# A minibinder against a Streptomyces endonuclease

The target was a DNA/RNA non-specific endonuclease from an unclassified Streptomyces, possibly a single domain of it.

Target sequence: MDDAFTRAQKDLDLTEEQLRGYFKTFPGSTTQPDPNGAPSPQPSPSAGSGASSPEDPCKASRDDRHYYEPLVSGTATGVVALLCPSDLKGKNSRARRPANMNPPGYVAKRDDDNLWTYARTHILGDRFNGKWRNENIFTGYRQMNDPGMKRCENKMASALEKKQRVIYSGQLVYGNGRGKIPTGINMTAISDADGVLFKGVFVSNSPGSQVTC

Starting binder: DDADDKLLYLLFQLFKMIAALQRNLNADIDANASPDDYYYFYRRNLFFDVVADLFDEFYRELRRRRRRR

Structure prediction before any mutation:
Amino acid sequence: MDDAFTRAQKDLDLTEEQLRGYFKTFPGSTTQPDPNGAPSPQPSPSAGSGASSPEDPCKASRDDRHYYEPLVSGTATGVVALLCPSDLKGKNSRARRPANMNPPGYVAKRDDDNLWTYARTHILGDRFNGKWRNENIFTGYRQMNDPGMKRCENKMASALEKKQRVIYSGQLVYGNGRGKIPTGINMTAISDADGVLFKGVFVSNSPGSQVTC
Amino acid sequence: DDADDKLLYLLFQLFKMIAALQRNLNADIDANASPDDYYYFYRRNLFFDVVADLFDEFYRELRRRRRRR
């Protein structure tokens, strides 16, 4: 118990220090460090050849930019994505749901208003070309999907419409004992032009979901 | 520009690394969990926010220095 938590705390602290170290290597971008510094197995190609398009992260395929985290006990866990403007779909471009797509705990059930109680909810939305994969789909209340998650997704879509690039993390939260249905999702998104769009937004998986995004 | 592209890619890789560390921690908790371990796991999700804030700070500083040139 103590060893596992101590190790996690150190790993996170090291990550923060590593991040600060990495950012210090870009102080105004013109002078590169002496190559005689700490030895590194990293290749060092000349990056200043005048053409900027070969190093655009959006040149990578969606498979390399949309990271669907592995299942745990058959349930989805999260997605980390580098979103590019081309990931945003136009109107009427919905991907067809596979015939046997039923995430754990899904039940076809109508509420008192004859509306579906549950949805097959994307961690990375279909509007961003999120795939119909078990790693990306979970059982959610209708209201968690809309208006809950949709409020945050609208901010991401707006950034992509402005031709910005967005880093998104959607991380499912399961209660103690880890059932088949998550209790909610933590959402964070950063734009390369506007900075933090939202951070640490928890969208409850409930009919009464309330979210300020 | 190339510096902006590298910083964005770095942020993407750090988010993937945090997700992987979280999954390893969950495996350890499942094997040895107590009620107090759940609260630590909840606090762990805040580290995406810490990384986001640090990236935003350094990204704005980089752009400020570029404008002065």

All structures and changes in binding described here came from computation, not from measurement.

## The first helix and the target's strands

The first mutant, Ala19Gly/Asp37Tyr/Tyr59Glu, ranked far lower than the starting design, which remained the reference. Gly19 kept little of alanine's contact with target Glu69, and Tyr37 lost the contact with target Phe5. Binder Tyr59 had packed against target Asp192 and hydrogen-bonded to its backbone, whereas Glu59 lay against target Val196 in a shifted pose. Glycine's tendency to loosen helices and charge repulsion from Asp192 were both plausible costs.

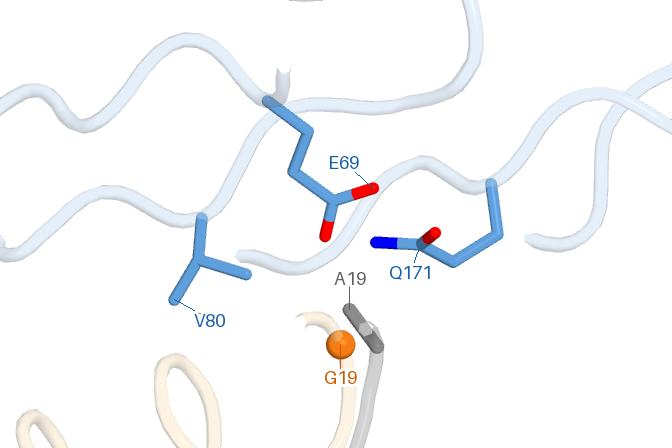
Ala19Gly near target Glu69, Val80 and Gln171, with the old side chain gray, the new one orange and target residues blue. These views use one predicted model apiece and draw its polar contacts as dashes; only those that persist from model to model count as bonds in the text.

Predicted binding was greatly reduced by Phe15Lys/Asp49Glu/Arg63Asn. Binder Phe15 had rested on strand residues Val80, Ile167, Ser169 and Ile190 of the target. Binder Asp49 had hydrogen-bonded to target Thr188 and the Gly200 backbone, and binder Arg63 to the target's Ala193 backbone. The model could not place this mutant reliably, but a charge on that largely hydrophobic surface was a likely liability.

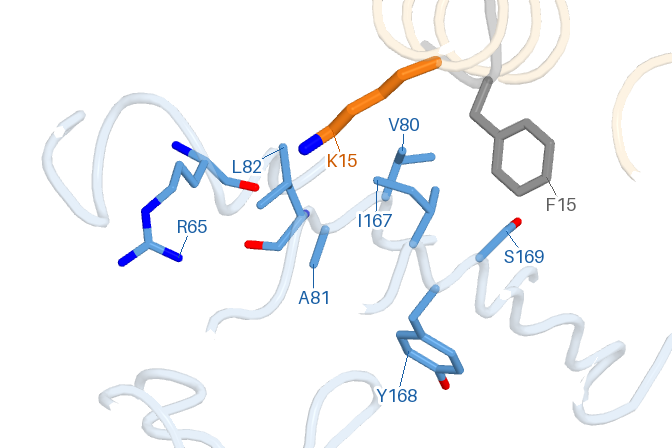
Phe15Lys laid onto the reference pose, with target residues including Val80, Ile167 and Ser169.

Leu7Gln/Arg23Phe/Tyr40Arg also scored far below the reference. In the binder, Leu7 had packed against target Phe26 and Arg23 against target Pro70, while Tyr40 had no consistent partner. No dependable pose emerged, so the cause was uncertain, although polar glutamine would be expected to suit an aromatic neighbour less well than leucine.

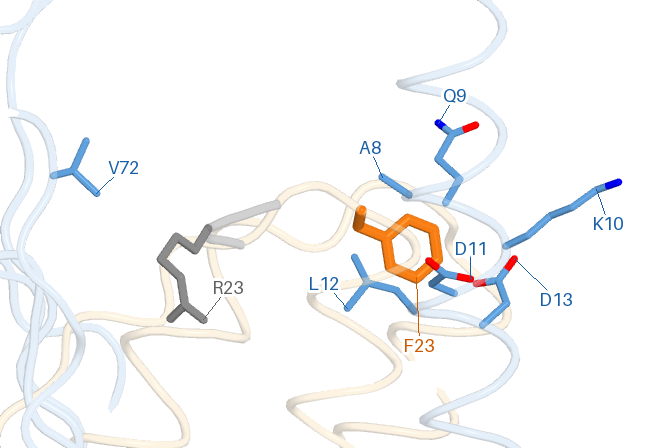
Arg23Phe laid onto the reference pose, with target Ala8 to Asp13 and Val72.

## The second helix and target Leu12, Leu19 and Phe23

By the model, Ala19Met/Leu21Glu/Leu54Val was much less likely to bind. Binder Met19 reached target Val80 and Gln171 instead of Glu69. Glu21 lost leucine's faint contact with target Thr15, and the shorter Val54 no longer reached target Leu19. The binder shifted, and its Leu11 came away from target Ile167 and Ile190. Methionine's new contacts apparently did not compensate for the hydrophobic packing lost elsewhere.

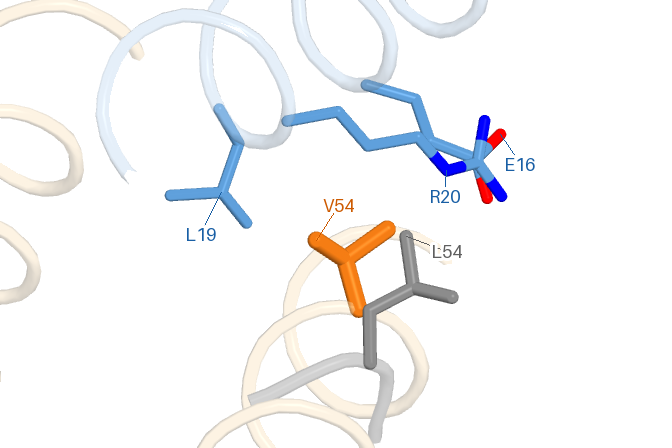
Leu54Val beside target Glu16, Leu19 and Arg20.

Asn26Gln/Arg44Met/Phe58Lys ranked higher and became the new reference. Binder position 26 had no lasting contact before or after. Met44 packed against target Leu12, where arginine had found no partner, and Lys58 preserved the contact with target Phe23, presumably through the hydrocarbon part of its side chain. The pose shifted, bringing binder Arg23 against target Glu69. Pairing methionine with leucine made chemical sense, but no substitution was tested alone.

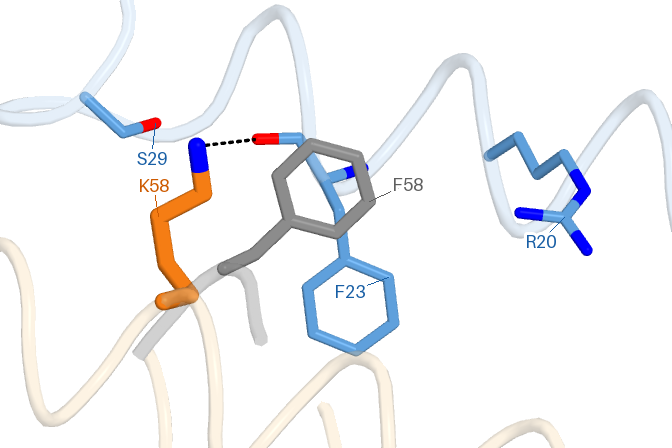
Phe58Lys beside target Arg20, Phe23 and Ser29.

Asp37Leu/Lys58Pro was inferior by the score. Neither residue at binder position 37 made steady contact, while Pro58 gave up the packing on target Phe23 that both phenylalanine and lysine had supplied. Proline lacks a backbone amide hydrogen and may have distorted the second helix. Despite some gains elsewhere, the shifted pose also cost binder Arg23 its salt bridge with target Glu69.

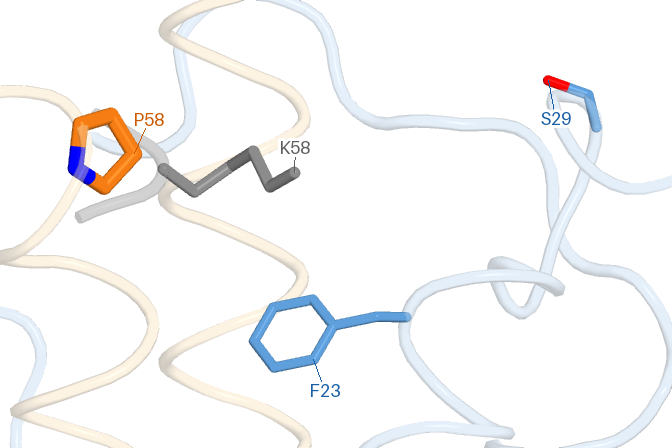
Lys58Pro beside target Phe23 and Ser29.

## The binder's ends and the target's Asp192 loop

Asp5Glu/Leu7Arg/Arg65Lys scored far below the reference. Binder Asp5 had formed a salt bridge with target Arg165, binder Leu7 had lain against target Phe23 and Phe26, and binder Arg65 had no regular partner. The mutant's placement was unreliable. Since the other two substitutions conserved charge, suspicion fell on position 7, where a second polar replacement had now accompanied a large decline.

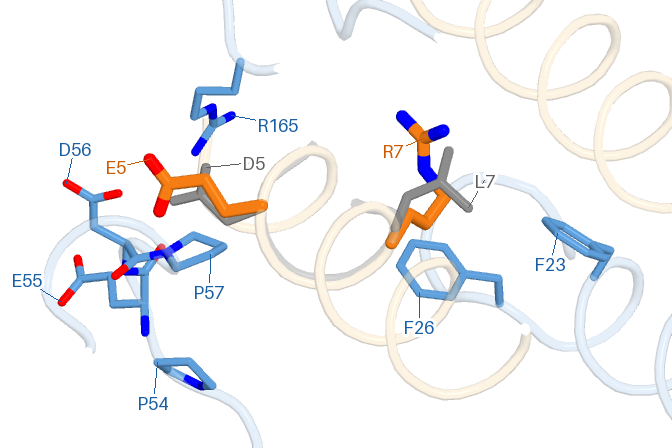
Asp5Glu and Leu7Arg laid onto the reference pose, with target residues including Phe23, Phe26 and Arg165.

With Asp53Asn/Phe55Met/Tyr59Phe, predicted binding was reduced. Binder Asn53 made a hydrogen bond to target Lys199 in place of a salt bridge. Met55 left target Ile190 for Phe23 and Phe26, and Phe59 still packed against target Asp192 but had no hydroxyl to bond to its backbone. As the pose shifted, binder Arg23 lost packing on target Glu69 and Thr77. The cost could not be assigned to any one change.

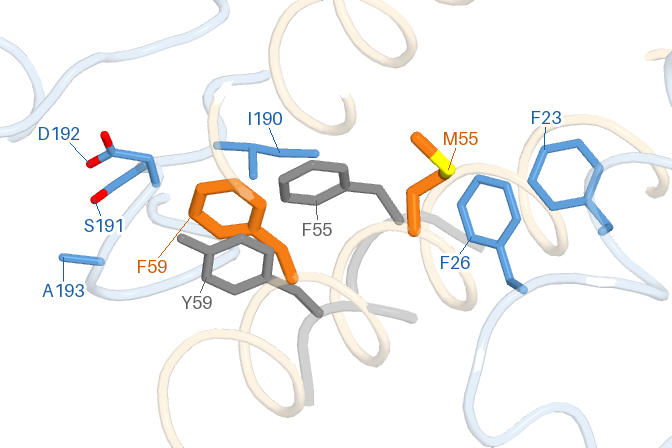
Tyr59Phe and Phe55Met with target Phe23, Phe26 and Ile190 to Ala193.

Tyr59Glu/Arg63Tyr ranked much lower. Both original binder residues had hydrogen-bonded to the backbone of target Asp192, and their replacements only grazed that region. The binder moved, and its Phe15 lost contact with target Val80. Both mutants carrying Glu59 had now fared poorly, consistent with an acidic side chain being unwelcome near Asp192.

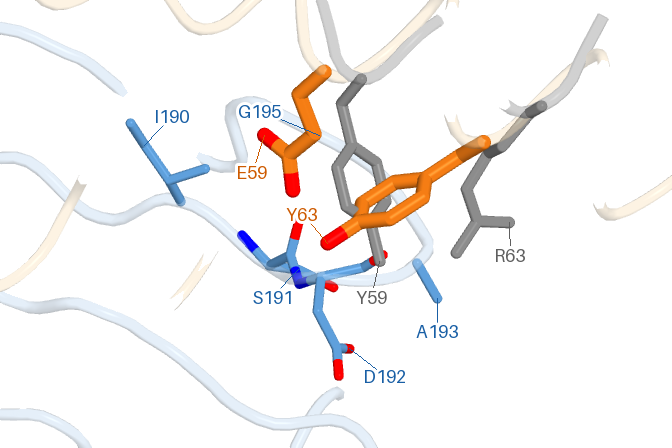
Tyr59Glu and Arg63Tyr, with the old binder laid onto the new pose, near target Ile190 to Ala193 and Gly195.

## The middle of the interface and its bordering loops

Phe15Leu/Arg43Glu/Val50Glu was far inferior by the score. Binder Phe15 had covered target Val80, Ile167, Ser169 and Thr188, whereas binder Arg43 and Val50 had only brushed target Gln9 and Glu16, respectively. The model found no convincing pose. Leucine may have been too small to replace the aromatic ring, though placing Glu50 near target Glu16 could also have been responsible.

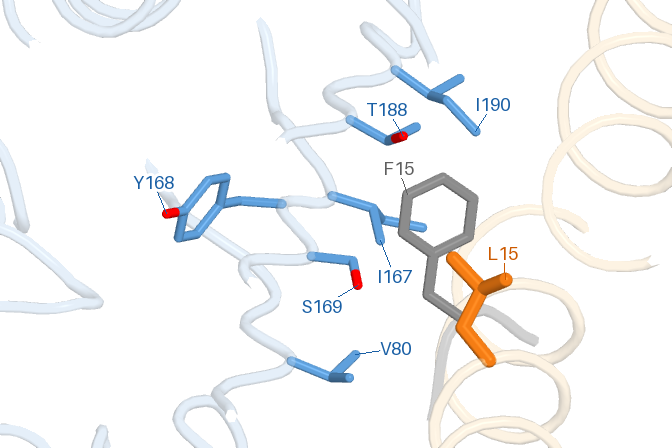
Phe15Leu with target Val80, Ile167, Tyr168, Ser169, Thr188 and Ile190.

Tyr38Gln/Tyr59Met scored above the reference and replaced it. Binder Gln38 only skimmed target Gly175 and Asn176, where tyrosine had packed against Asn176. Met59 kept the packing on target Asp192 without the hydrogen bond, so that bond was evidently dispensable here. Elsewhere, binder Leu14, Lys16 and Met17 gained contacts with target Pro33, Pro35 and Asp34, respectively. Those loop contacts may have contributed, but the local changes did not explain the improvement.

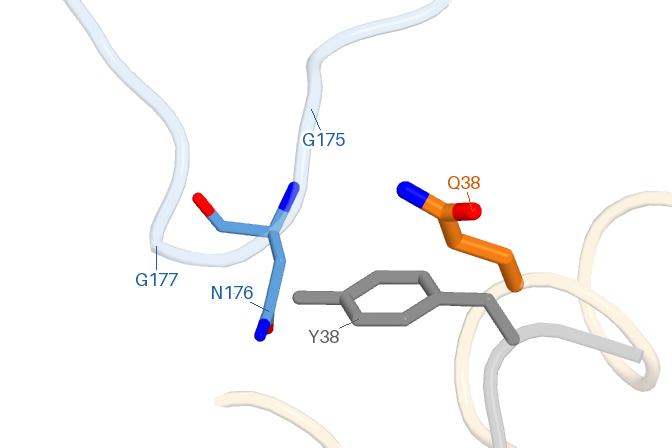
Tyr38Gln beside target Gly175, Asn176 and Gly177.

Leu21Arg/Val50Arg made the design much less likely to bind, by the model. In the new reference, binder Leu21 packed along target Gly37, Ala38 and Pro39, while binder Val50 lay at the fringe of target Glu16 and Arg20. The mutant had no trustworthy pose. At each position, both positive and negative charges had now accompanied large declines, suggesting a preference for nonpolar side chains.

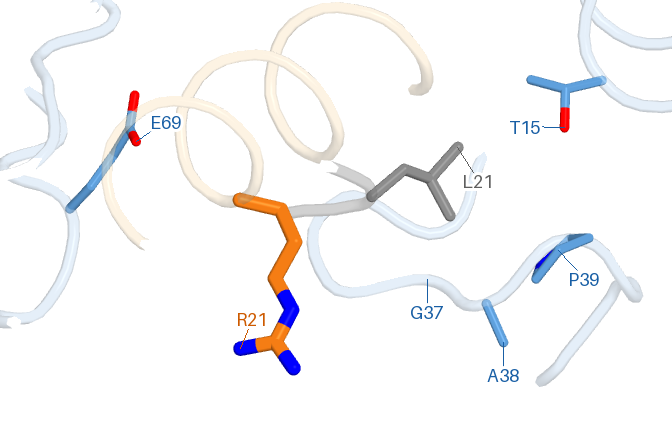
Leu21Arg laid onto the reference pose, with target Thr15, Gly37, Ala38, Pro39 and Glu69.

Gln13Arg/Asp56Ser ranked lower. Binder Arg13 lost glutamine's light touch on target Pro33 and Pro35, while Ser56, like the aspartate before it, scarcely met target Gly195 and Val196. Binder Leu10 and Leu14 also lost their packing on target Pro33. With so little direct contact altered, the decline may have reflected a looser fit against that loop.

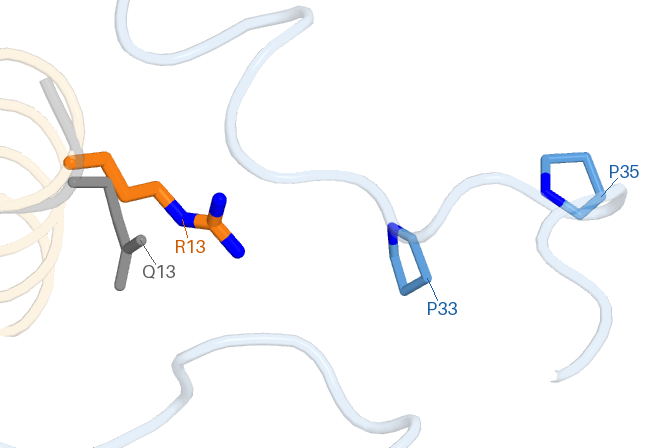
Gln13Arg beside target Pro33 and Pro35.

Predicted binding was sharply reduced for Gln13Arg/Met17Ser/Ala52Val. Binder Arg13 again had no stable partner. Met17 had packed against target Pro33 and Asp34 and made a backbone-to-backbone hydrogen bond with Pro35, none of which Ser17 retained. Binder Ala52 had sat against target Ile190, but the bulkier valine met Lys199 instead, in a shifted pose. Loss of the loop contacts and crowding at position 52 could each have contributed.

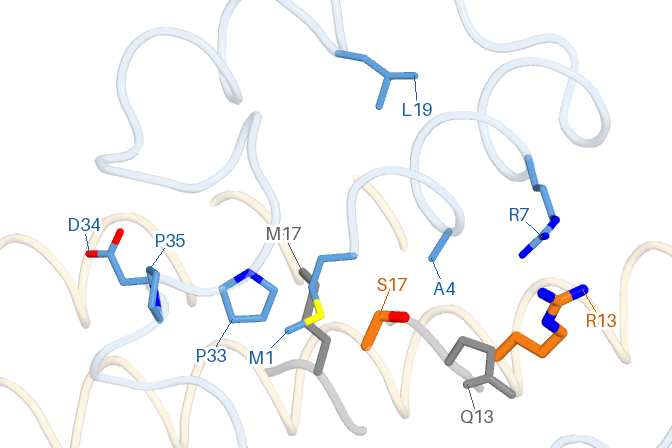
Met17Ser and Gln13Arg, with target residues including Pro33, Asp34 and Pro35.

Arg23Val/Phe47Val/Phe55Met scored below the reference. Binder Val23 still touched target Glu69 and Pro70 but could not form the salt bridge. Phe47 had spanned target Leu12, Thr15, Glu16 and Leu19, of which Val47 reached only Leu12. Met55 kept target Phe23 but, as in the earlier mutant, lost Ile190. New hydrogen bonds from binder Gln22 and Gln26 to target Gln171 and Arg178 apparently did not offset these losses.

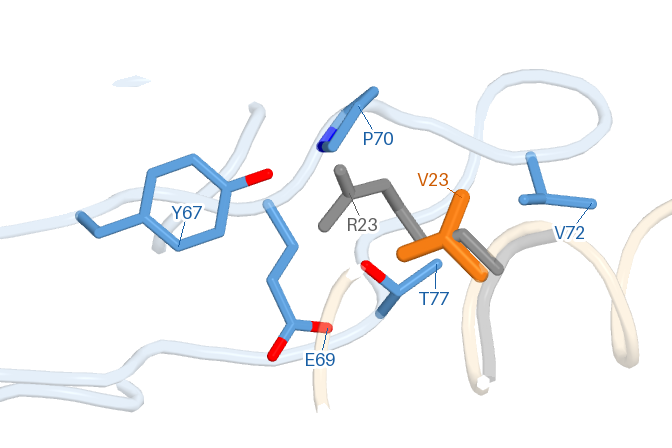
Arg23Val beside target Tyr67, Glu69, Pro70, Val72 and Thr77.

## The complete interface

The best design carried Asn26Gln/Tyr38Gln/Arg44Met/Phe58Lys/Tyr59Met. It ranked far higher than the starting design, and its interface was predicted with confidence.

Final binder: DDADDKLLYLLFQLFKMIAALQRNLQADIDANASPDDQYYFYRMNLFFDVVADLFDEKMRELRRRRRRR

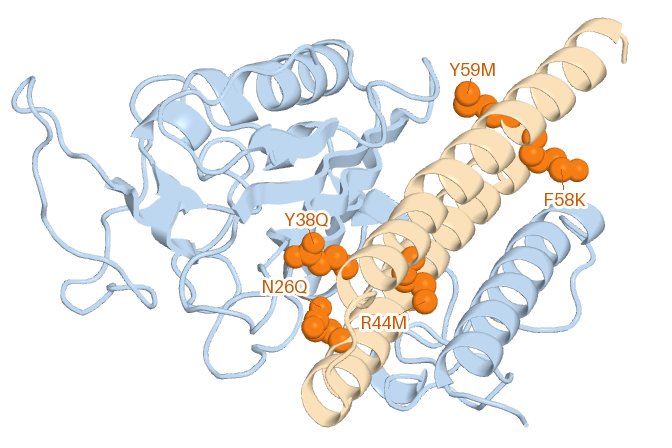
The final complex, with the target pale blue, the binder pale orange and side chains that differ from the start as orange spheres.

Because substitutions always came in groups, preferences at single positions were inferences. The predictions favored a hydrophobic core in which binder Leu8, Leu11, Phe12 and Phe15 covered the target's strands around Val80, Ile167 and Ile190, with a small Ala52 and an aromatic Phe55 also against Ile190. On the target's helices, they favored Met44 and Phe47 at Leu12, and Leu7, Leu54 and a long side chain such as Lys58 at Phe23. Binder Met17 and Leu21 supplied nonpolar surfaces for the target loop from Pro33 to Pro39.

Around this core, the favored design had salt bridges from binder Asp5, Arg23 and Asp53 to target Arg165, Glu69 and Lys199, respectively. Binder Asp49 and Arg63 hydrogen-bonded to the target backbone, and uncharged Met59 lay against target Asp192.

In the binder, the predictions argued against polar residues at position 7, charges at 15, 21 and 50, arginine at 13, glutamate at 59 and proline at 58. They also disfavored giving up alanine at 19, shortening Met17, or replacing the aromatic rings at 15, 47 and 55.